Target, translation initiation factor 2 subunit beta from the Asgard group (possibly a single domain): MDDYDKLLDRARSQVPEDAFKKSGERFQVPDVQLIVQGNRSIWQNFQEIINIVNRPGKEVLKFVSGQLGTAGNIEGSNALFNGKFTTEQVEEVLNRYIESYVICPVCTRPDTDIAKDGAAYYLTCSACGARTSIRPV

Starting design, a 71-residue minibinder: SRNRRIMKVLLEIAEEILRKYGGKAKKSKRPLRRLKRLVRRYKRVLRKGEKVTEYMVLELYDAMEDHRKAL

This is the structural model for those sequences.
């Protein structure tokens, strides 16, 4: 255990100290819970995850299904996709969504919302006040 | 570039952790599985020349810390 703690201390020393200043709790998205049934993949904790990232399920679904190259839909708390995917594939796509549409590009905090002004979309950050143009989802 | 250098160091550390502790979990195996997935993902990010953000750096560090807590 001492070796782990030394390794962890070394890792911590690399991370900018300002990155550890979090309001109360760390932003942590739970693992994707995915099962495969036949030629379909079922994201069982979809609703929980979209609540944590604070985004409409339809938007997250659209991005994820597009990146996976398949069709998907929401049924109850689940997201369903045509085809057999791994948890890693879905998590990779989810993290791309988070990086593009949740994380503030100025201060790197997740305290953001998407605002629409006509045809234009902006990422607005409540932590630093930044407003950044983004592509529609 | 700064984040890219940090990520390289963190991945080296995380890989050593996985070699030494990758089969040692007293509580939950979820932190270990997450750490393994992130290491694999971020190695691919580096190989493809994709941008490394501060969020990715924090996510990998947090995964190591969470795995430590599960031991």
């Amino acid at each position: 255990m001492d070796d782990y703690d030394k390794l962890l201390d070394r890792a911590r020393s690399q991370v900018p100290e300002d990155a550890f200043k979090k309001s109360g709790e760390r932003f942590q998205v739970p693992d994707v819970q995915l099962i495969v049934q036949g030629n379909r993949s079922i994201w069982q904790n979809f609703q929980e995850i979209i609540n944590i990232v604070n985004r409409p399920g339809k938007e997250v679904l659209k991005f994820v299904s597009g990146q996976l190259g398949t069709a998907g839909n929401i049924e109850g708390s689940n997201a369903l996709f045509n085809g057999k995917f791994t948890t890693e594939q879905v998590e990779e796509v989810l993290n791309r969504y988070i990086e593009s549409y949740v994380i503030c590009p100025v201060c790197t905090r997740p305290d953001t919302d998407i605002a629409k002004d006509g045809a234009a979309y902006y990422l607005t950050c409540s932590a630093c006040g930044a407003r950044t143009s983004i592509r529609p989802v | 570039s700064r984040n890219r250098r940090i990520m390289k160091v963190l991945l080296e550390i995380a890989e050593e952790i996985l070699r030494k502790y990758g089969g040692k979990a007293k509580k939950s195996k979820r932190p270990l599985r997450r750490l393994k997935r992130l290491v694999r993902r971020y190695k691919r990010v580096l190989r493809k020349g994709e941008k490394v953000t501060e969020y990715m750096v924090l996510e990998l560090y947090d995964a190591m810390e969470d795995h430590r807590k599960a031991l």

The site is mostly helical. Binder helices 1 and 3 cover target Tyr4, Leu7, Leu8, Ala11, Val15 and Phe20, and helix 3 also reaches the target's Arg26 loop. Helix 2 faces an acidic stretch that includes target Glu88, Glu91 and Glu92.

Every structure and effect described here is a computer prediction, not a measurement. Each mutant is compared with the baseline, the best design so far. Residues belong to the binder unless assigned to the target.

## Mutant 1: positions 45 and 62

Predicted binding after Val45→Lys/Asp62→Tyr improves greatly. In helix 3, Tyr62 gives up the aspartate's salt bridge to target Arg26 but still lies against that residue and adds target Phe20. Its ring plausibly suits both an aromatic neighbour and arginine's flat end. In helix 2, Lys45 just reaches target Glu99, where valine had no stable contact. Both mutations enter the baseline.

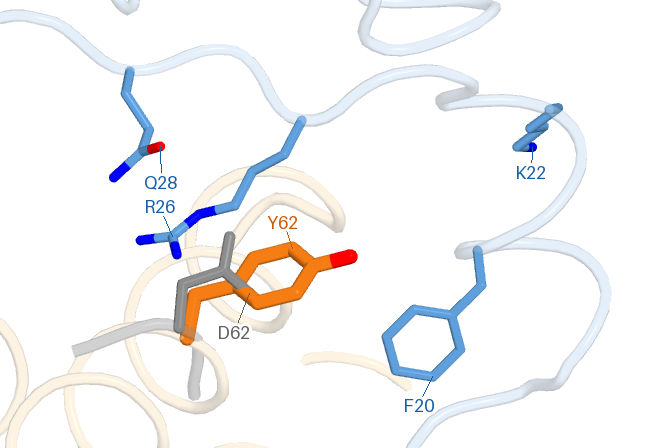
Asp62→Tyr near target Phe20 and Arg26, with the old side chain gray, the new one orange and target residues blue. Dashes in these pictures mark polar contacts in a single prediction; the text counts only contacts that most of the models share.

## Mutant 2: positions 16 and 54

Introduce Glu16→Asp/Glu54→Arg and predicted binding declines. Position 16, in helix 1, still rests on target Leu7. In helix 3, Arg54 pairs with target Asp18 and hydrogen-bonds to the target Val106 backbone, but loses the glutamate's contacts with target Lys22 and Ala19. The exchange may be a poor one, and the baseline stays.

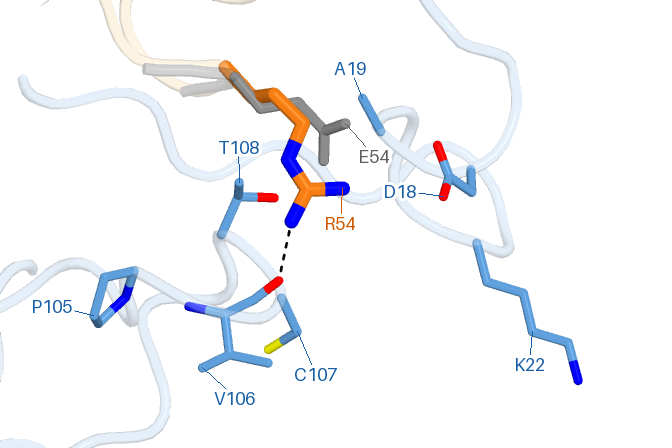
Glu54→Arg among target Asp18, Ala19, Lys22 and Val106.

## Mutant 3: positions 41 and 55

Relative to the baseline, Arg41→Lys/Tyr55→Met weakens the modelled association. Arg41, in helix 2, bridges target Glu92 and Glu99, whereas lysine only grazes the latter. In helix 3, Tyr55 lies against target Glu99 and Ile103, while methionine sits by target Ala19 and Ser23. Either change could be responsible, and neither is kept.

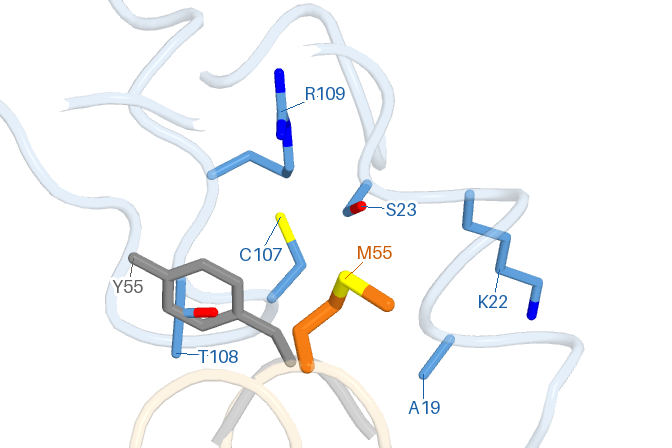
Tyr55→Met near target Ala19 and Ser23, with the old binder laid onto the new pose.

## Mutant 4: positions 9 and 67

Val9→Ile/His67→Phe seems not to matter for predicted binding. Position 9, in helix 1, touches target Gln14 either way. Late in helix 3, Phe67 keeps the histidine's packing against target Tyr4 without its hydrogen bond, suggesting that this bond is dispensable. The baseline is retained.

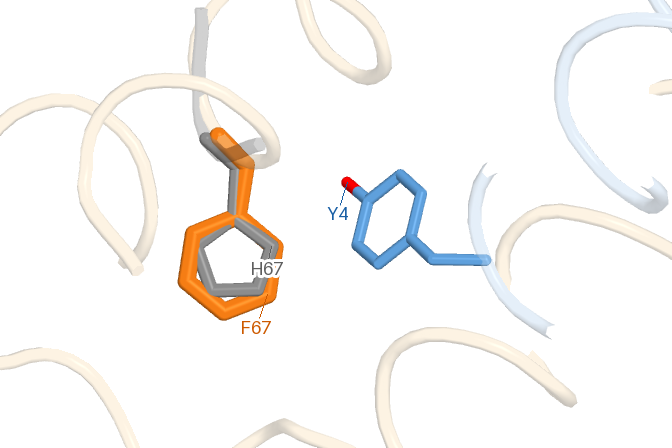
His67→Phe beside target Tyr4.

## Mutant 5: positions 16 and 65

Computed binding after Glu16→Asp/Glu65→Gln is essentially unchanged. Asp16 still meets target Leu7, and Gln65 in helix 3 still meets target Leu8, although Lys20 loses its salt bridge to target Asp3. Since Asp16 is tolerated here, Arg54 becomes the likelier problem in mutant 2. Neither mutation is adopted.

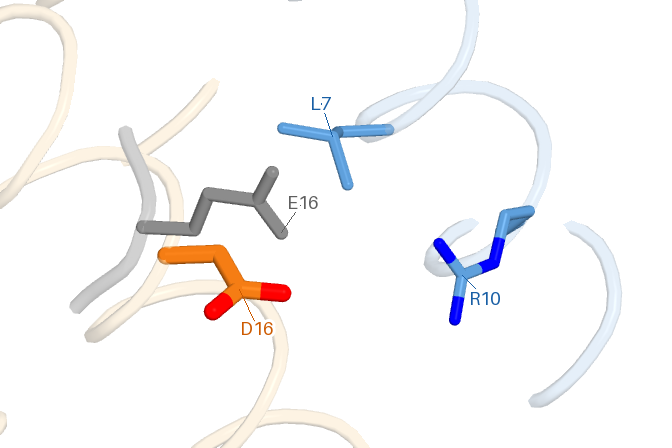
Glu16→Asp beside target Leu7 and Arg10.

## Mutant 6: positions 41 and 42

With Arg41→His/Tyr42→Met comes a predicted decline in binding. Histidine, shorter and mostly neutral, holds none of the arginine's contacts with target Glu92, Asn95 and Glu99. Met42 loses only a marginal contact with target Glu99, so position 41 is the more plausible cause. The baseline stands.

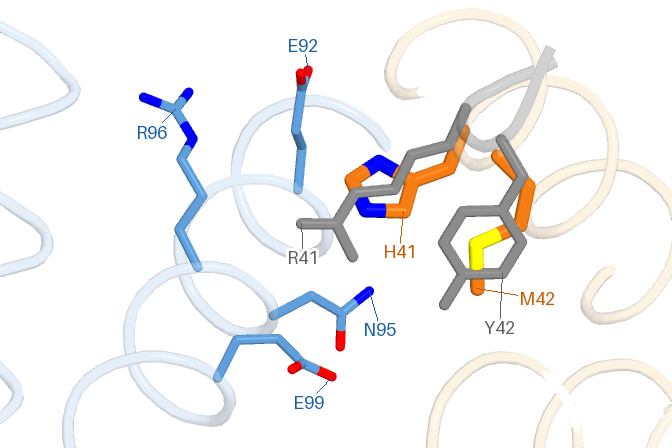
Arg41→His/Tyr42→Met facing target Glu92, Asn95 and Glu99.

## Mutant 7: positions 33 and 62

Arg33→Ser/Tyr62→Phe weakens the predicted association. In helix 2, serine cannot replace the salt bridge from Arg33 to target Asp31. Phe62 covers target Phe20 and Arg26 as tyrosine does. The cost could lie in the lost charge or the lost hydroxyl, and both mutations are dropped.

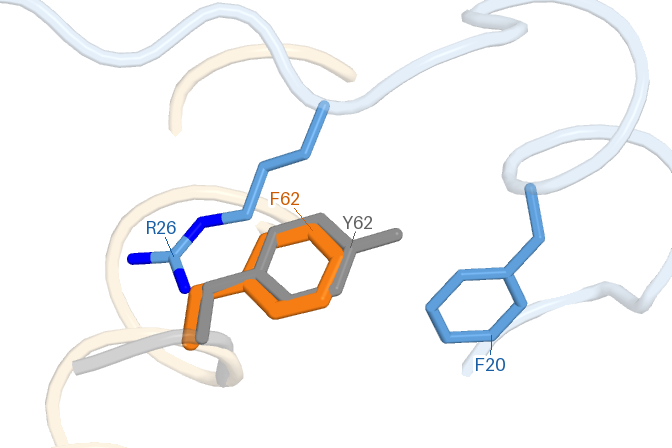
Tyr62→Phe against target Phe20 and Arg26.

## Mutant 8: positions 9 and 62

Val9→Ile/Tyr62→Asp appears to hurt predicted binding badly. Ile9 keeps its contact with target Gln14, but Asp62 leaves target Phe20 and scarcely reaches target Arg26. Ile9 was tolerated in mutant 4, and Lys45 is still present, so the ring at 62 probably supplied much of the gain in mutant 1. Tyr62 remains, as does Val9.

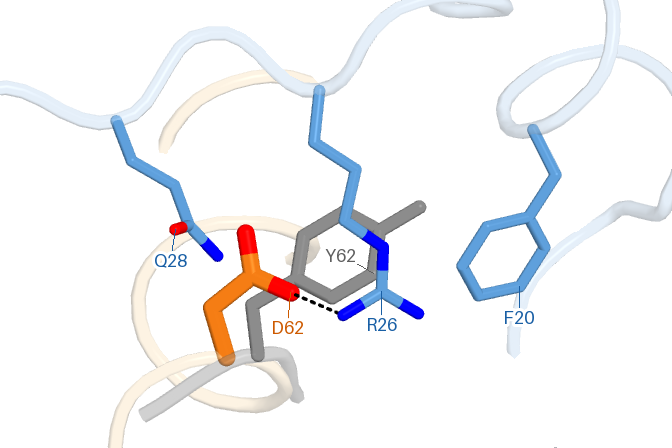
Tyr62→Asp near target Phe20, Arg26 and Gln28.

## Mutant 9: positions 41 and 56

Modelled binding after Arg41→Tyr/Met56→Asp is reduced. Tyr41 abandons both glutamate salt bridges and merely brushes target Arg96. In helix 3, Met56 rests against target Glu99, whereas Asp56 puts a like charge beside it. Both changes look ill suited to an acidic surface, and neither is carried forward.

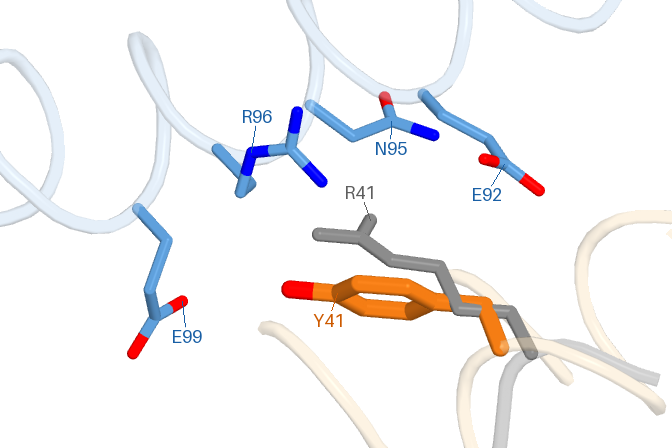
Arg41→Tyr facing target Glu92, Arg96 and Glu99.

## Mutant 10: positions 59 and 64

Introduce Glu59→Gln/Met64→Val, both in helix 3, and predicted binding improves. Gln59 removes a negative charge near target Glu99 and lightly touches target Phe27. Val64 keeps the backbone hydrogen bond to target Tyr4 and adds packing against target Tyr4 and Leu8. Less repulsion, a closer fit or both could explain the gain. This mutant becomes the baseline.

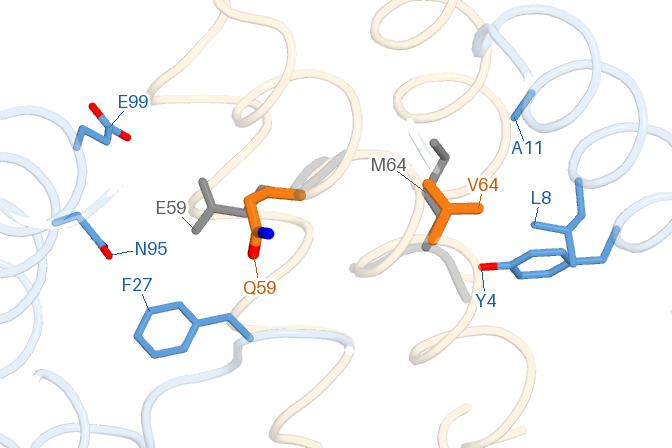
Glu59→Gln/Met64→Val with target Tyr4, Leu8, Phe27 and Glu99.

## Mutant 11: positions 33 and 61

Against the new baseline, Arg33→Lys/Tyr61→Val leaves the computed association about the same. Position 33 now has no stable contact with either side chain. Tyr61, in helix 3, spans target Leu8, Ala11, Arg12, Val15 and Phe20, while valine keeps only the last. A new salt bridge from Glu65 to target Arg12 may compensate, but the contacts do not fully explain this tolerance. The baseline is unchanged.

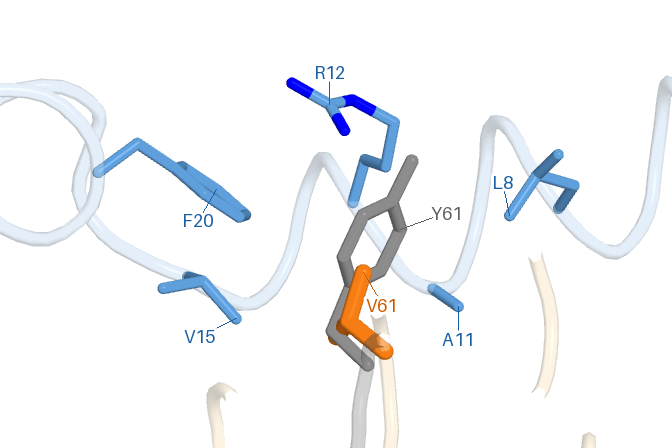
Tyr61→Val among target Leu8, Ala11, Arg12, Val15 and Phe20.

## Mutant 12: positions 10 and 40

Leu10→Tyr/Arg40→Phe seems to hurt predicted binding severely. In helix 1, Tyr10 keeps the leucine's contacts with target Ala11 and Gln14 and adds target Val15, but Tyr61 loses touch with target Ala11, perhaps through crowding. In helix 2, Phe40 forfeits the salt bridge to target Glu88. The two effects cannot be separated, and the pair is discarded.

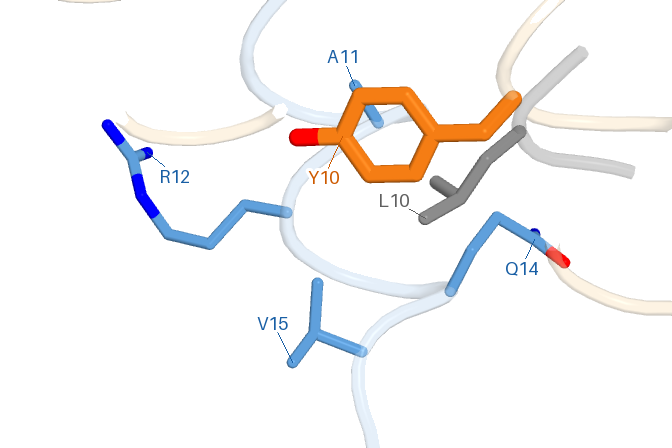
Leu10→Tyr beside target Ala11, Gln14 and Val15.

## Mutant 13: positions 54 and 66

Predicted binding after Glu54→Arg/Asp66→Tyr falls sharply. Arg54 again trades target Lys22 for target Asp18. In helix 3, Asp66 forms a salt bridge with target Arg26, while Tyr66 finds no lasting partner. The drop exceeds that of mutant 2, hinting that this bridge matters, though the baselines differ. Neither mutation is kept.

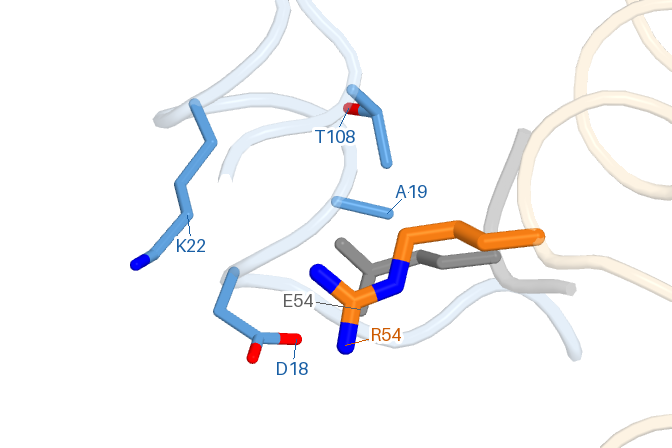
Glu54→Arg near target Asp18, Ala19, Lys22 and Thr108.

## Mutant 14: positions 37 and 65

Introducing Arg37→Glu/Glu65→Asp brings a large decline in computed binding. In helix 2, the salt bridge from Arg37 to target Glu91 gives way to two neighbouring negative charges, and Arg41 loses its bridge to target Glu92. Position 65 is only marginally in contact before and after, so the charge reversal is the likelier cause. The baseline holds.

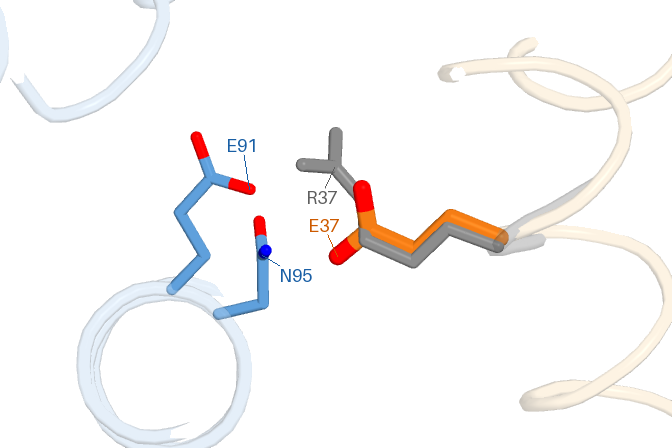
Arg37→Glu facing target Glu91 and Asn95.

## Mutant 15: positions 10 and 37

Relative to the baseline, Leu10→Met/Arg37→Gly greatly weakens the predicted association. Met10 preserves the contacts with target Ala11 and Gln14. Gly37 loses target Glu91, and both Arg41 and Arg44 lose their bridges to target Glu92. Glycine removes the charge and may also loosen helix 2, although a cost from Met10 cannot be excluded. Both are set aside.

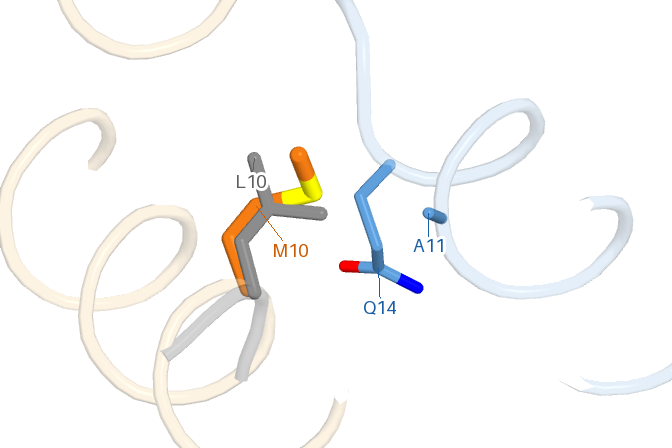
Leu10→Met beside target Ala11 and Gln14, with the old binder laid onto the new pose.

## Mutant 16: positions 41 and 66

Arg41→His/Asp66→Tyr appears to harm modelled binding substantially. This time His41 hydrogen-bonds to target Glu92 and Glu99, but such bonds probably cannot match the arginine's salt bridges. Tyr66 again gives up target Arg26. Each mutation has appeared in an earlier weakened mutant, so both may contribute, and neither is adopted.

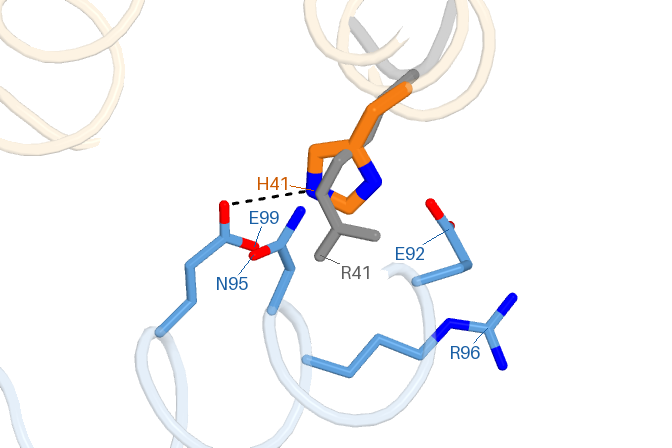
Arg41→His facing target Glu92, Asn95 and Glu99.

## Mutant 17: positions 33 and 64

Predicted binding after Arg33→Lys/Val64→Met is about the same. Position 33 remains out of steady contact. Met64 keeps the backbone hydrogen bond to target Tyr4 but loses the valine's packing against target Tyr4 and Leu8. That this costs so little points to Gln59 as the more likely source of the gain in mutant 10. The baseline stays.

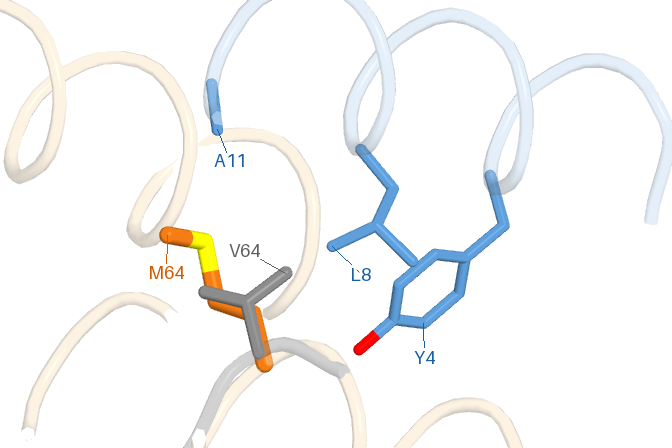
Val64→Met near target Tyr4, Leu8 and Ala11.

## The final design

The best design overall is mutant 10, which carries Val45→Lys/Glu59→Gln/Asp62→Tyr/Met64→Val. Its interface is modelled with confidence, and it is predicted to bind far better than the start.

Final sequence: SRNRRIMKVLLEIAEEILRKYGGKAKKSKRPLRRLKRLVRRYKRKLRKGEKVTEYMVLQLYYAVEDHRKAL

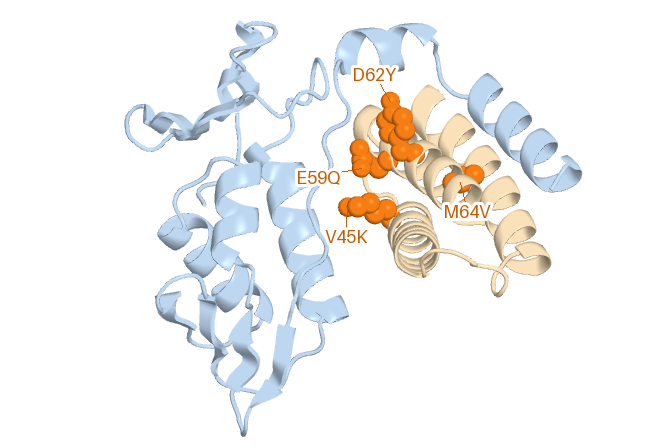
The final complex, with the target pale blue, the binder pale orange and side chains that differ from the start as orange spheres.

## What this target wants

The predictions favor a positively charged helix 2 against the target's acidic stretch. Arg37 pairs with target Glu91, Arg40 with target Glu88, Arg41 with target Glu92 and Glu99, Arg44 with target Glu92, and Lys45 with target Glu99. The evidence is strongest at 37 and 41, where every replacement, even lysine at 41, came with weaker predicted binding, though always beside a second mutation.

On helix 3, they favor tyrosine at 62 against target Phe20 and Arg26, an acid at 66 for target Arg26, and an acid at 54 for target Lys22. Uncharged side chains seem preferable at 56 and 59, near target Glu99.

Leu10, Ile13, Ile17 and Tyr21 cover the target's first helix, but only position 10 was varied, and leucine remains the safer choice there. Positions 9, 16, 61, 64, 65 and 67 tolerate at least one alternative.

The predictions argue against placing acids beside the target's glutamates, putting glycine at 37, losing the ring at 62, and replacing the charged partners at 40, 41 and 66 with aromatic side chains.